# Fitting a nanobody to ribosomal protein uS19

How does a binder grip a surface that mixes oily and charged groups? This site on the small ribosomal subunit protein uS19 sets proline, valine and methionine among lysines and glutamates. Covering the nonpolar groups releases water, but burying a polar group without a partner carries a cost.

The target: MPRSIKKGPFVDNHLIKKVEKAVAGNDKRPIKTWSRRSMIVPEMVGLTIAVHNGRLHVPVYVTENMVGYKLGEFAATRTFRGHSGDRKAKGAEESKASE

The starting nanobody: QVQLQESGGGLVQAGGSLRLSCVASGRITDGDLDVWFRQAPGKERKFVAAIWLTSIKNAESVKGRFTISRDNAKNTVHLQMNSLKPEDTAVYYCHSIYADTEAKYWGKGTQVTVSS

Nanobody residues are numbered sequentially, not by an antibody scheme. Every structure and binding outcome here is computed rather than measured. Each mutant is built on and compared with the best design so far, the template.

## L33Q+I97L+D100E

Problem: Binder L33 rests on target P42 and V67, I97 on target M39 and G68, and D100 forms a salt bridge with target R3. Would L33Q+I97L+D100E make the complex more or less stable?

Solution: Less stable, by prediction, with no reliable pose. A polar glutamine may suit the oily patch poorly, but no swap is isolated.

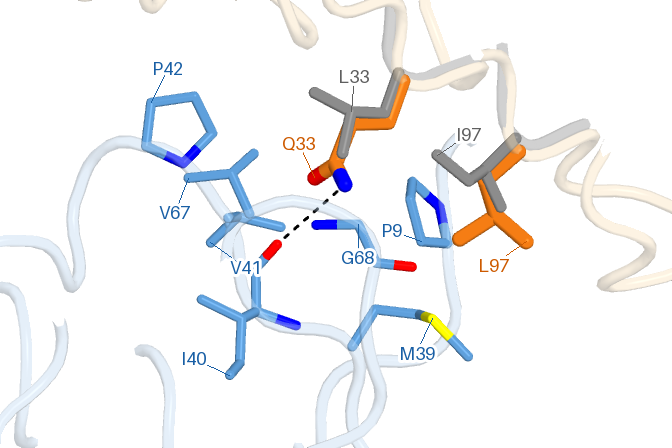
L33Q and I97L near target M39, P42, V67 and G68, with old side chains gray, new ones orange and target residues blue. These views use one predicted model apiece and draw its polar contacts as dashes; a bond that most other predictions lack is treated as absent in the text.

## D32Y+S55T+Y98E

Problem: Binder D32 pairs with target R3, Y98 leans on that arginine, and S55 hydrogen-bonds to target E43. Where does D32Y+S55T+Y98E stand relative to the template?

Solution: Behind it in predicted binding, and its placement is uncertain. Removing the charge at 32 is one possible cause.

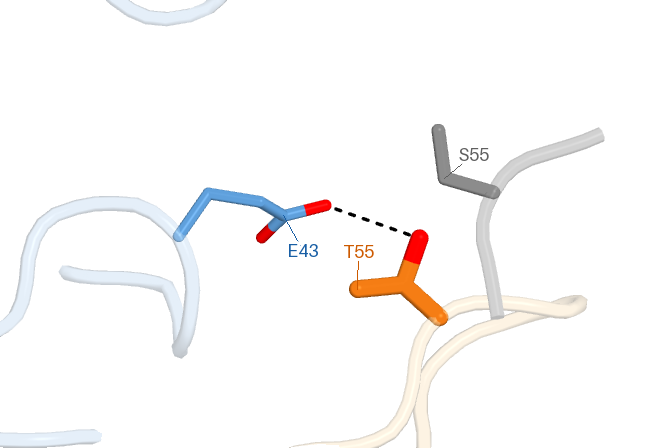
S55T beside target E43.

## D34E

Problem: Binder D34, in CDR1, has no steady contact with the target. Is D34E a stronger or weaker candidate?

Solution: Stronger, the prediction suggests, so it becomes the template. E34 makes no steady contact either. Binder A50 now meets target P42, while binder R27 loses its backbone hydrogen bond to target R3 and binder W52 leaves target E43. The longer side chain may act indirectly by reseating the loops.

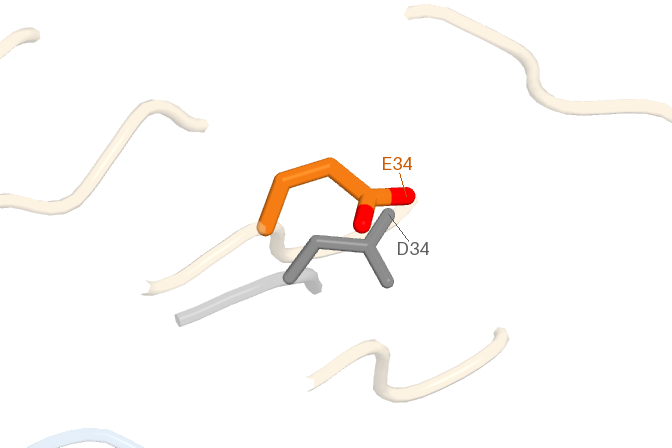
D34E, with no target residue close enough to draw.

## G31E

Problem: Binder G31 only grazes target F10. Does G31E hold the target more firmly?

Solution: No, less firmly, as modelled, and no convincing pose emerges. CDR1 may need glycine's small size or backbone freedom here.

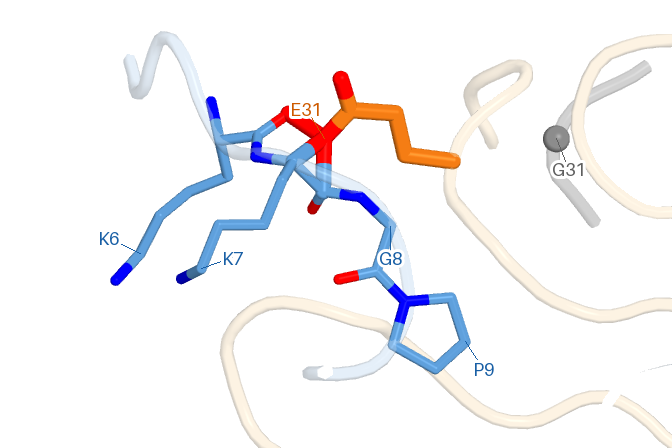
G31E near target K6, K7, G8 and P9.

## A50N+W52F+A103R

Problem: In CDR2, binder A50 touches target P42, and W52 covers target F10, I16, V41 and P42. Binder A103 has no steady partner. Does A50N+W52F+A103R strengthen binding?

Solution: No, predicted binding gets far weaker, leaving no dependable pose. The three swaps share the suspicion.

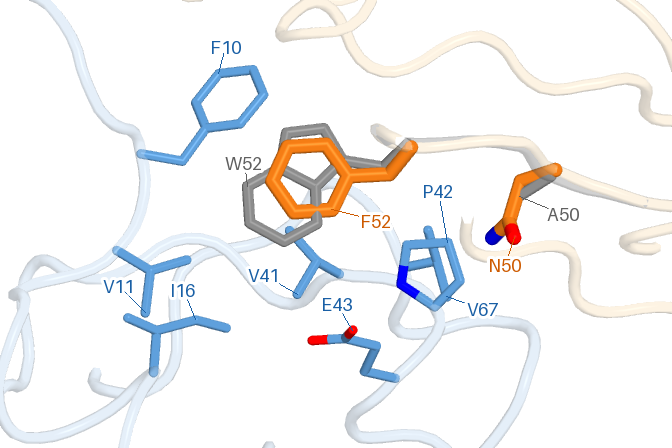
W52F and A50N laid onto the template's pose, near target F10, I16, V41 and P42.

## A50N

Problem: Binder A50 sets just a methyl group against target P42. Does A50N alone improve or worsen binding?

Solution: It greatly worsens computed binding, and the pose is unresolved. With this template's neighboring side chains, the larger amide may lack room or a polar partner.

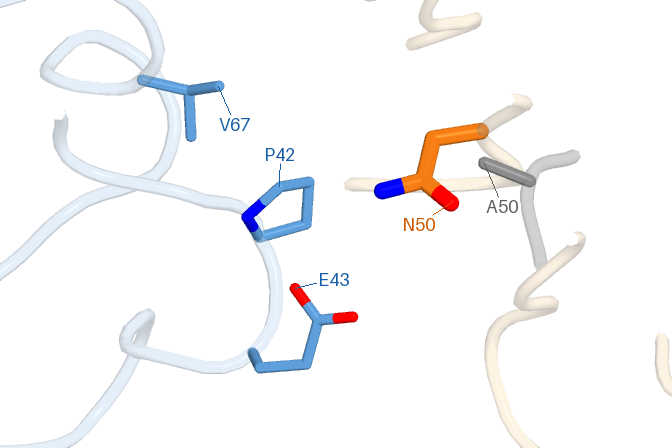
A50N near target P42, E43 and V67.

## D100N

Problem: Binder D100, in CDR3, now only brushes target K7. Would D100N change the stability of the complex?

Solution: The modelled complex is about equally stable, so the template stays. N100 just reaches target K6, and the negative charge appears dispensable.

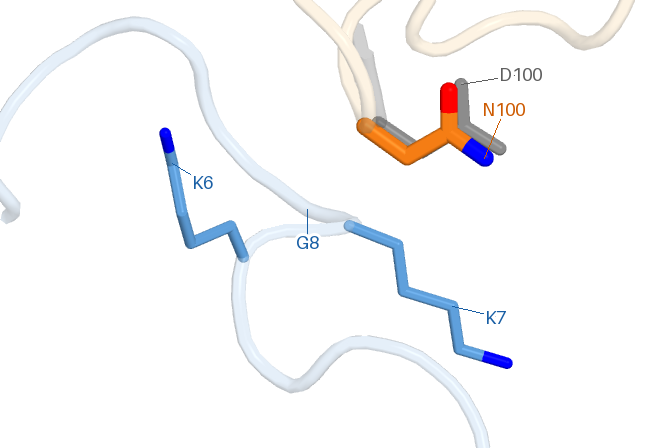
D100N near target K6, K7 and G8.

## W52F

Problem: Binder W52 spreads its two rings over target F10, I16, V41 and P42. Where does W52F alone stand?

Solution: Far behind the template in the prediction, with no settled pose. In this arrangement, a single ring probably fills too little of that hydrophobic surface.

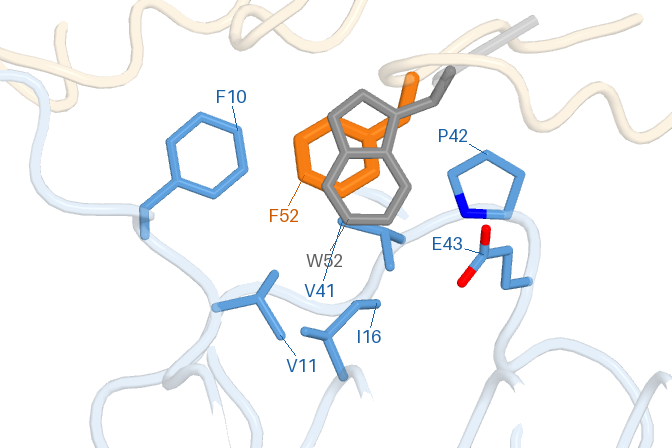
W52F near target F10, I16, V41 and P42.

## D100W

Problem: Binder D100 sits at the rim, scarcely meeting target K7. Is D100W a stronger or weaker candidate?

Solution: Much weaker, by computation, and it cannot be placed reliably. Since asparagine is tolerated, bulk or greasiness is a likelier culprit than lost charge.

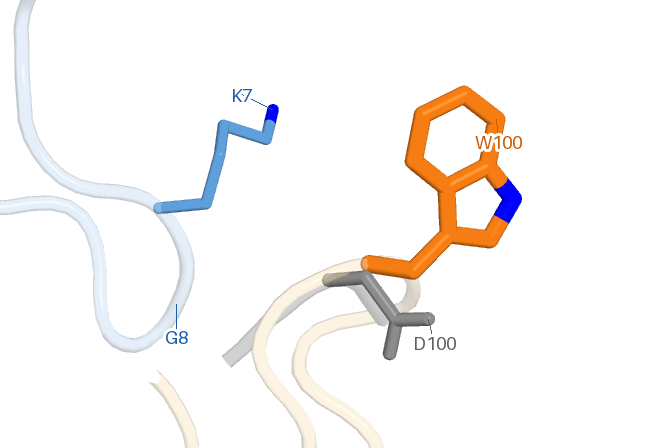
D100W near target K7 and G8.

## L33I+I51V+K57P

Problem: Binder L33 contacts target F10, P42 and V67, I51 skims target P42, and K57 lies against target P42 and V45. Does L33I+I51V+K57P hold the target more firmly?

Solution: No, it is predicted to hold far less firmly, with no trustworthy pose. Proline could distort CDR2 while removing lysine's long side chain, though the other swaps may contribute.

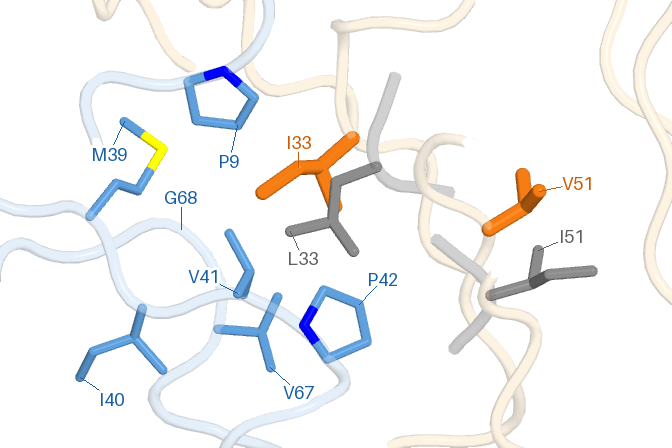
L33I and I51V near target V41, P42 and V67.

## L33I+A50N+W52F

Problem: Binder L33, A50 and W52 all meet target P42, with L33 also on target F10 and V67, and W52 on target F10, I16 and V41. Does L33I+A50N+W52F strengthen binding?

Solution: Yes, predicted binding is far stronger, and this becomes the template. The pose shifts. I33 covers target P42 and V67, N50 touches P42 and hydrogen-bonds to target E64, and F52 lies on target P9, V41, P42 and E43.

In CDR3, binder I97, E102 and K104 gain packing on target V67, M39 and G68 respectively. Binder framework residue F47 gives up target N65 and V67.

A50N and W52F each fare badly alone, so the swaps evidently depend on one another. Perhaps the branched isoleucine and smaller ring together allow a seating in which the amide finds a partner.

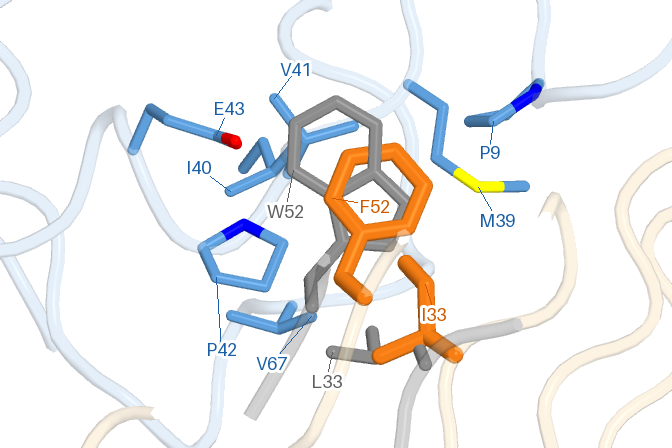
W52F and L33I near target P9, V41, P42, E43 and V67.

## I33Y+F52V+A99T

Problem: Binder I33 and F52 flank target P42, and A99 rests on target G8 and P9. Does I33Y+F52V+A99T improve or worsen binding?

Solution: It worsens modelled binding sharply, and the pose moves. Y33 reaches target P9, M39, V67 and G68 and hydrogen-bonds to the target I40 backbone, while T99 adds M39. But V52 keeps only P9 and P42, binder I97 loses M39 and V67, and binder N50 loses its bond to target E64. The new contacts seem to displace more useful ones.

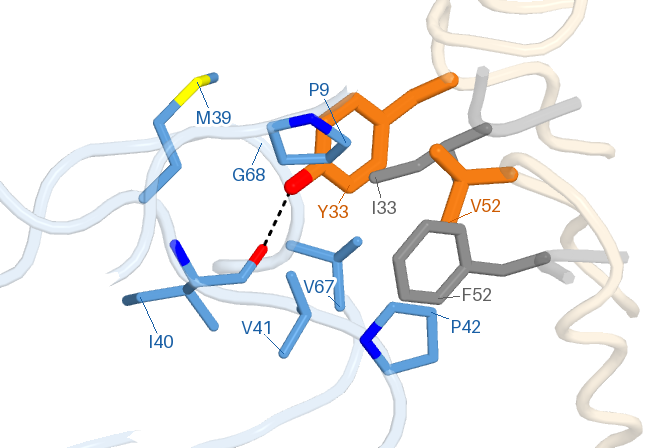
I33Y and F52V near target P9, M39, I40, P42 and V67.

## A99S

Problem: Binder A99 places its methyl against target G8 and P9. Would A99S make the complex more or less stable?

Solution: Less stable, in the prediction, although S99 touches the same residues. Its hydroxyl may shed water without gaining a hydrogen bond.

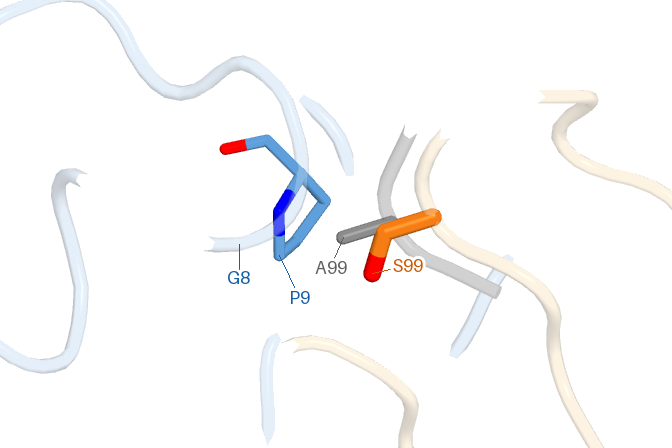
A99S beside target G8 and P9.

## N50A+F52W+A99S

Problem: Binder N50 bonds to target E64, F52 spans target P9 and V41 through E43, and A99 meets target G8 and P9. Where does N50A+F52W+A99S stand?

Solution: Far behind the template, as computed, in a shifted pose. A50 keeps target P42 but cannot bond to E64. W52 covers target F10, V11, I16, V41 and P42, and S99 moves to F10. Isoleucine at 33 thus seems insufficient without its CDR2 partners, though A99S clouds the comparison.

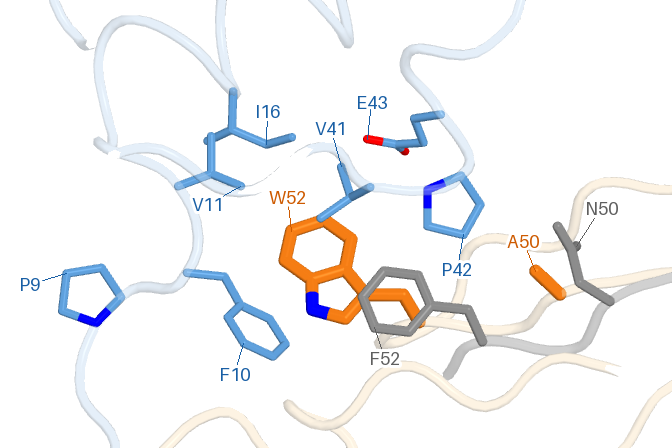
F52W and N50A near target P9, F10, I16, V41 and P42.

## I33L+N50A+A99G

Problem: Binder I33 lies on target P42 and V67, N50 on target P42 and E64, and A99 on target G8 and P9. Is I33L+N50A+A99G a stronger or weaker candidate?

Solution: Much weaker, by prediction, with no clear pose. F52 is again paired with L33 and A50, as in the W52F mutant, which may explain it. Glycine could also loosen CDR3.

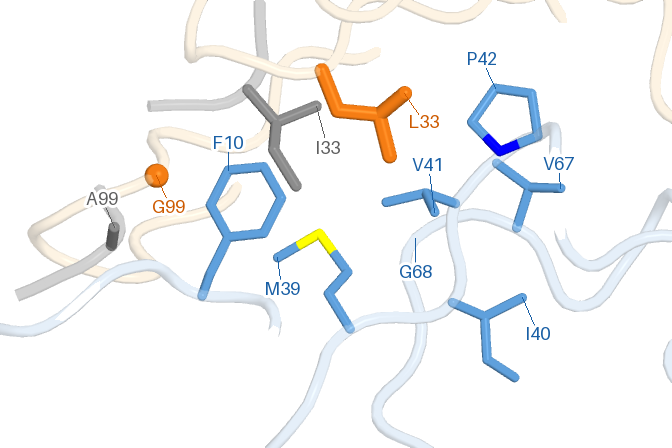
I33L and A99G near target F10, M39, P42 and V67.

## I33M+S55D+E102F

Problem: Binder I33 covers target P42 and V67, S55 grazes target E43, and E102 touches target M39 and forms a salt bridge with target K70. Does I33M+S55D+E102F hold the target more firmly?

Solution: No, far less firmly in the model, which finds no reliable pose. F102 cannot make the salt bridge, and D55 could repel target E43, but neither effect is tested separately.

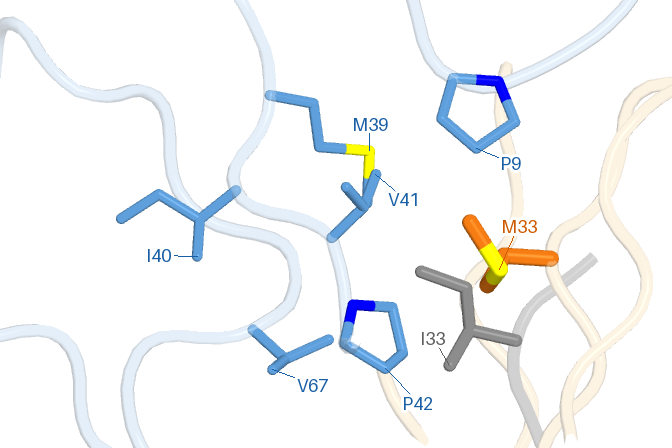
I33M near target M39, V41, P42 and V67.

## G31H+I97Y+A99V

Problem: Binder G31 skims target K7, G8 and P9, I97 fits against target M39, V67 and G68, and A99 sits on G8 and P9. Does G31H+I97Y+A99V strengthen binding?

Solution: No, expected binding is much weaker and the placement is uncertain. All three side chains grow, so crowding is plausible.

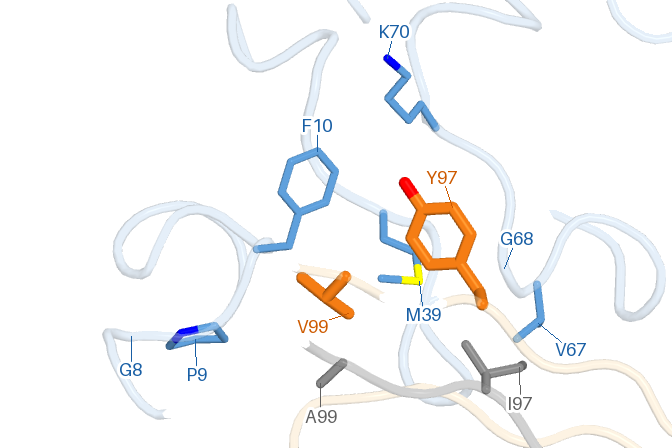
I97Y and A99V near target G8, P9, M39, V67 and G68.

## Y98F

Problem: Binder Y98 has no steady target contact in this template. Does Y98F improve or worsen binding?

Solution: It improves predicted binding and is kept. F98 has no steady contact either, though binder I33 gains target V41. Losing the hydroxyl may help the loops settle, but the contacts alone do not explain the gain.

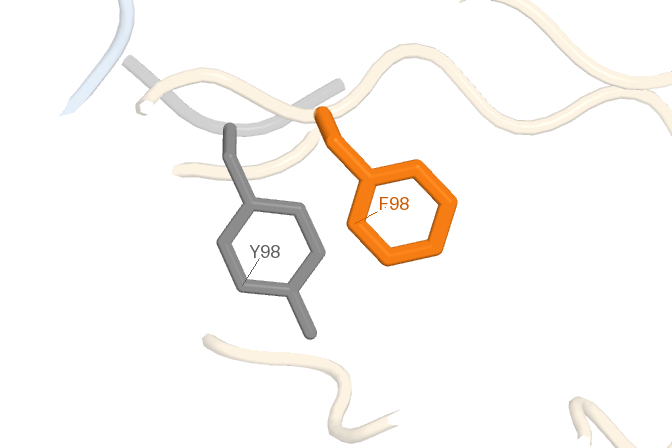
Y98F, with no target residue near enough to show.

## What the target asks of a binder

The best design carries L33I+D34E+A50N+W52F+Y98F. It is predicted to bind far better than the start, with a confidently modelled interface.

Its sequence: QVQLQESGGGLVQAGGSLRLSCVASGRITDGDIEVWFRQAPGKERKFVANIFLTSIKNAESVKGRFTISRDNAKNTVHLQMNSLKPEDTAVYYCHSIFADTEAKYWGKGTQVTVSS

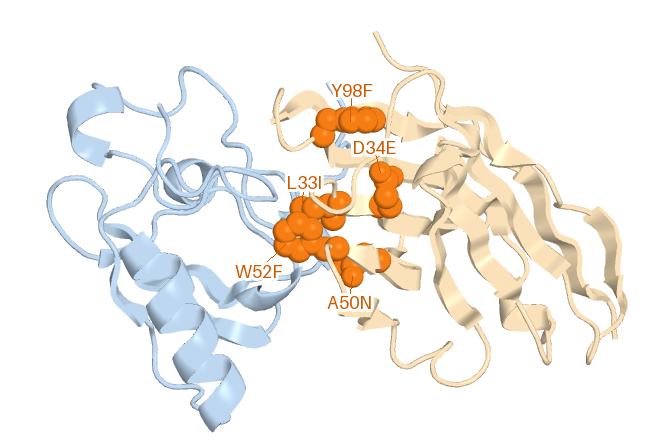
The final complex, with the target pale blue, the binder pale orange and side chains that differ from the start as orange spheres.

The predictions favor a fitted cluster around target P42. Binder position 33 supplies a branched aliphatic side chain for target V41, P42 and V67, position 52 a single aromatic ring reaching target G8 and P9, and position 50 an amide for target E64. I33, N50 and F52 are favored as a set.

Around them, binder I97 covers target M39, V67 and G68, and small, nonpolar A99 suits target G8 and P9. At the edges, binder E102 pairs with target K70, K57 bonds to the target P42 backbone, F47 rests on target E64, and K104 on target G68 and Y69. Binder E34 and F98 seem to help indirectly.

The predictions discourage glutamate at binder position 31, a hydroxyl at 99, tryptophan at 100, and breaking up the central trio. They also warn against dismissing a swap that fares poorly alone, since its value can depend on its neighbors.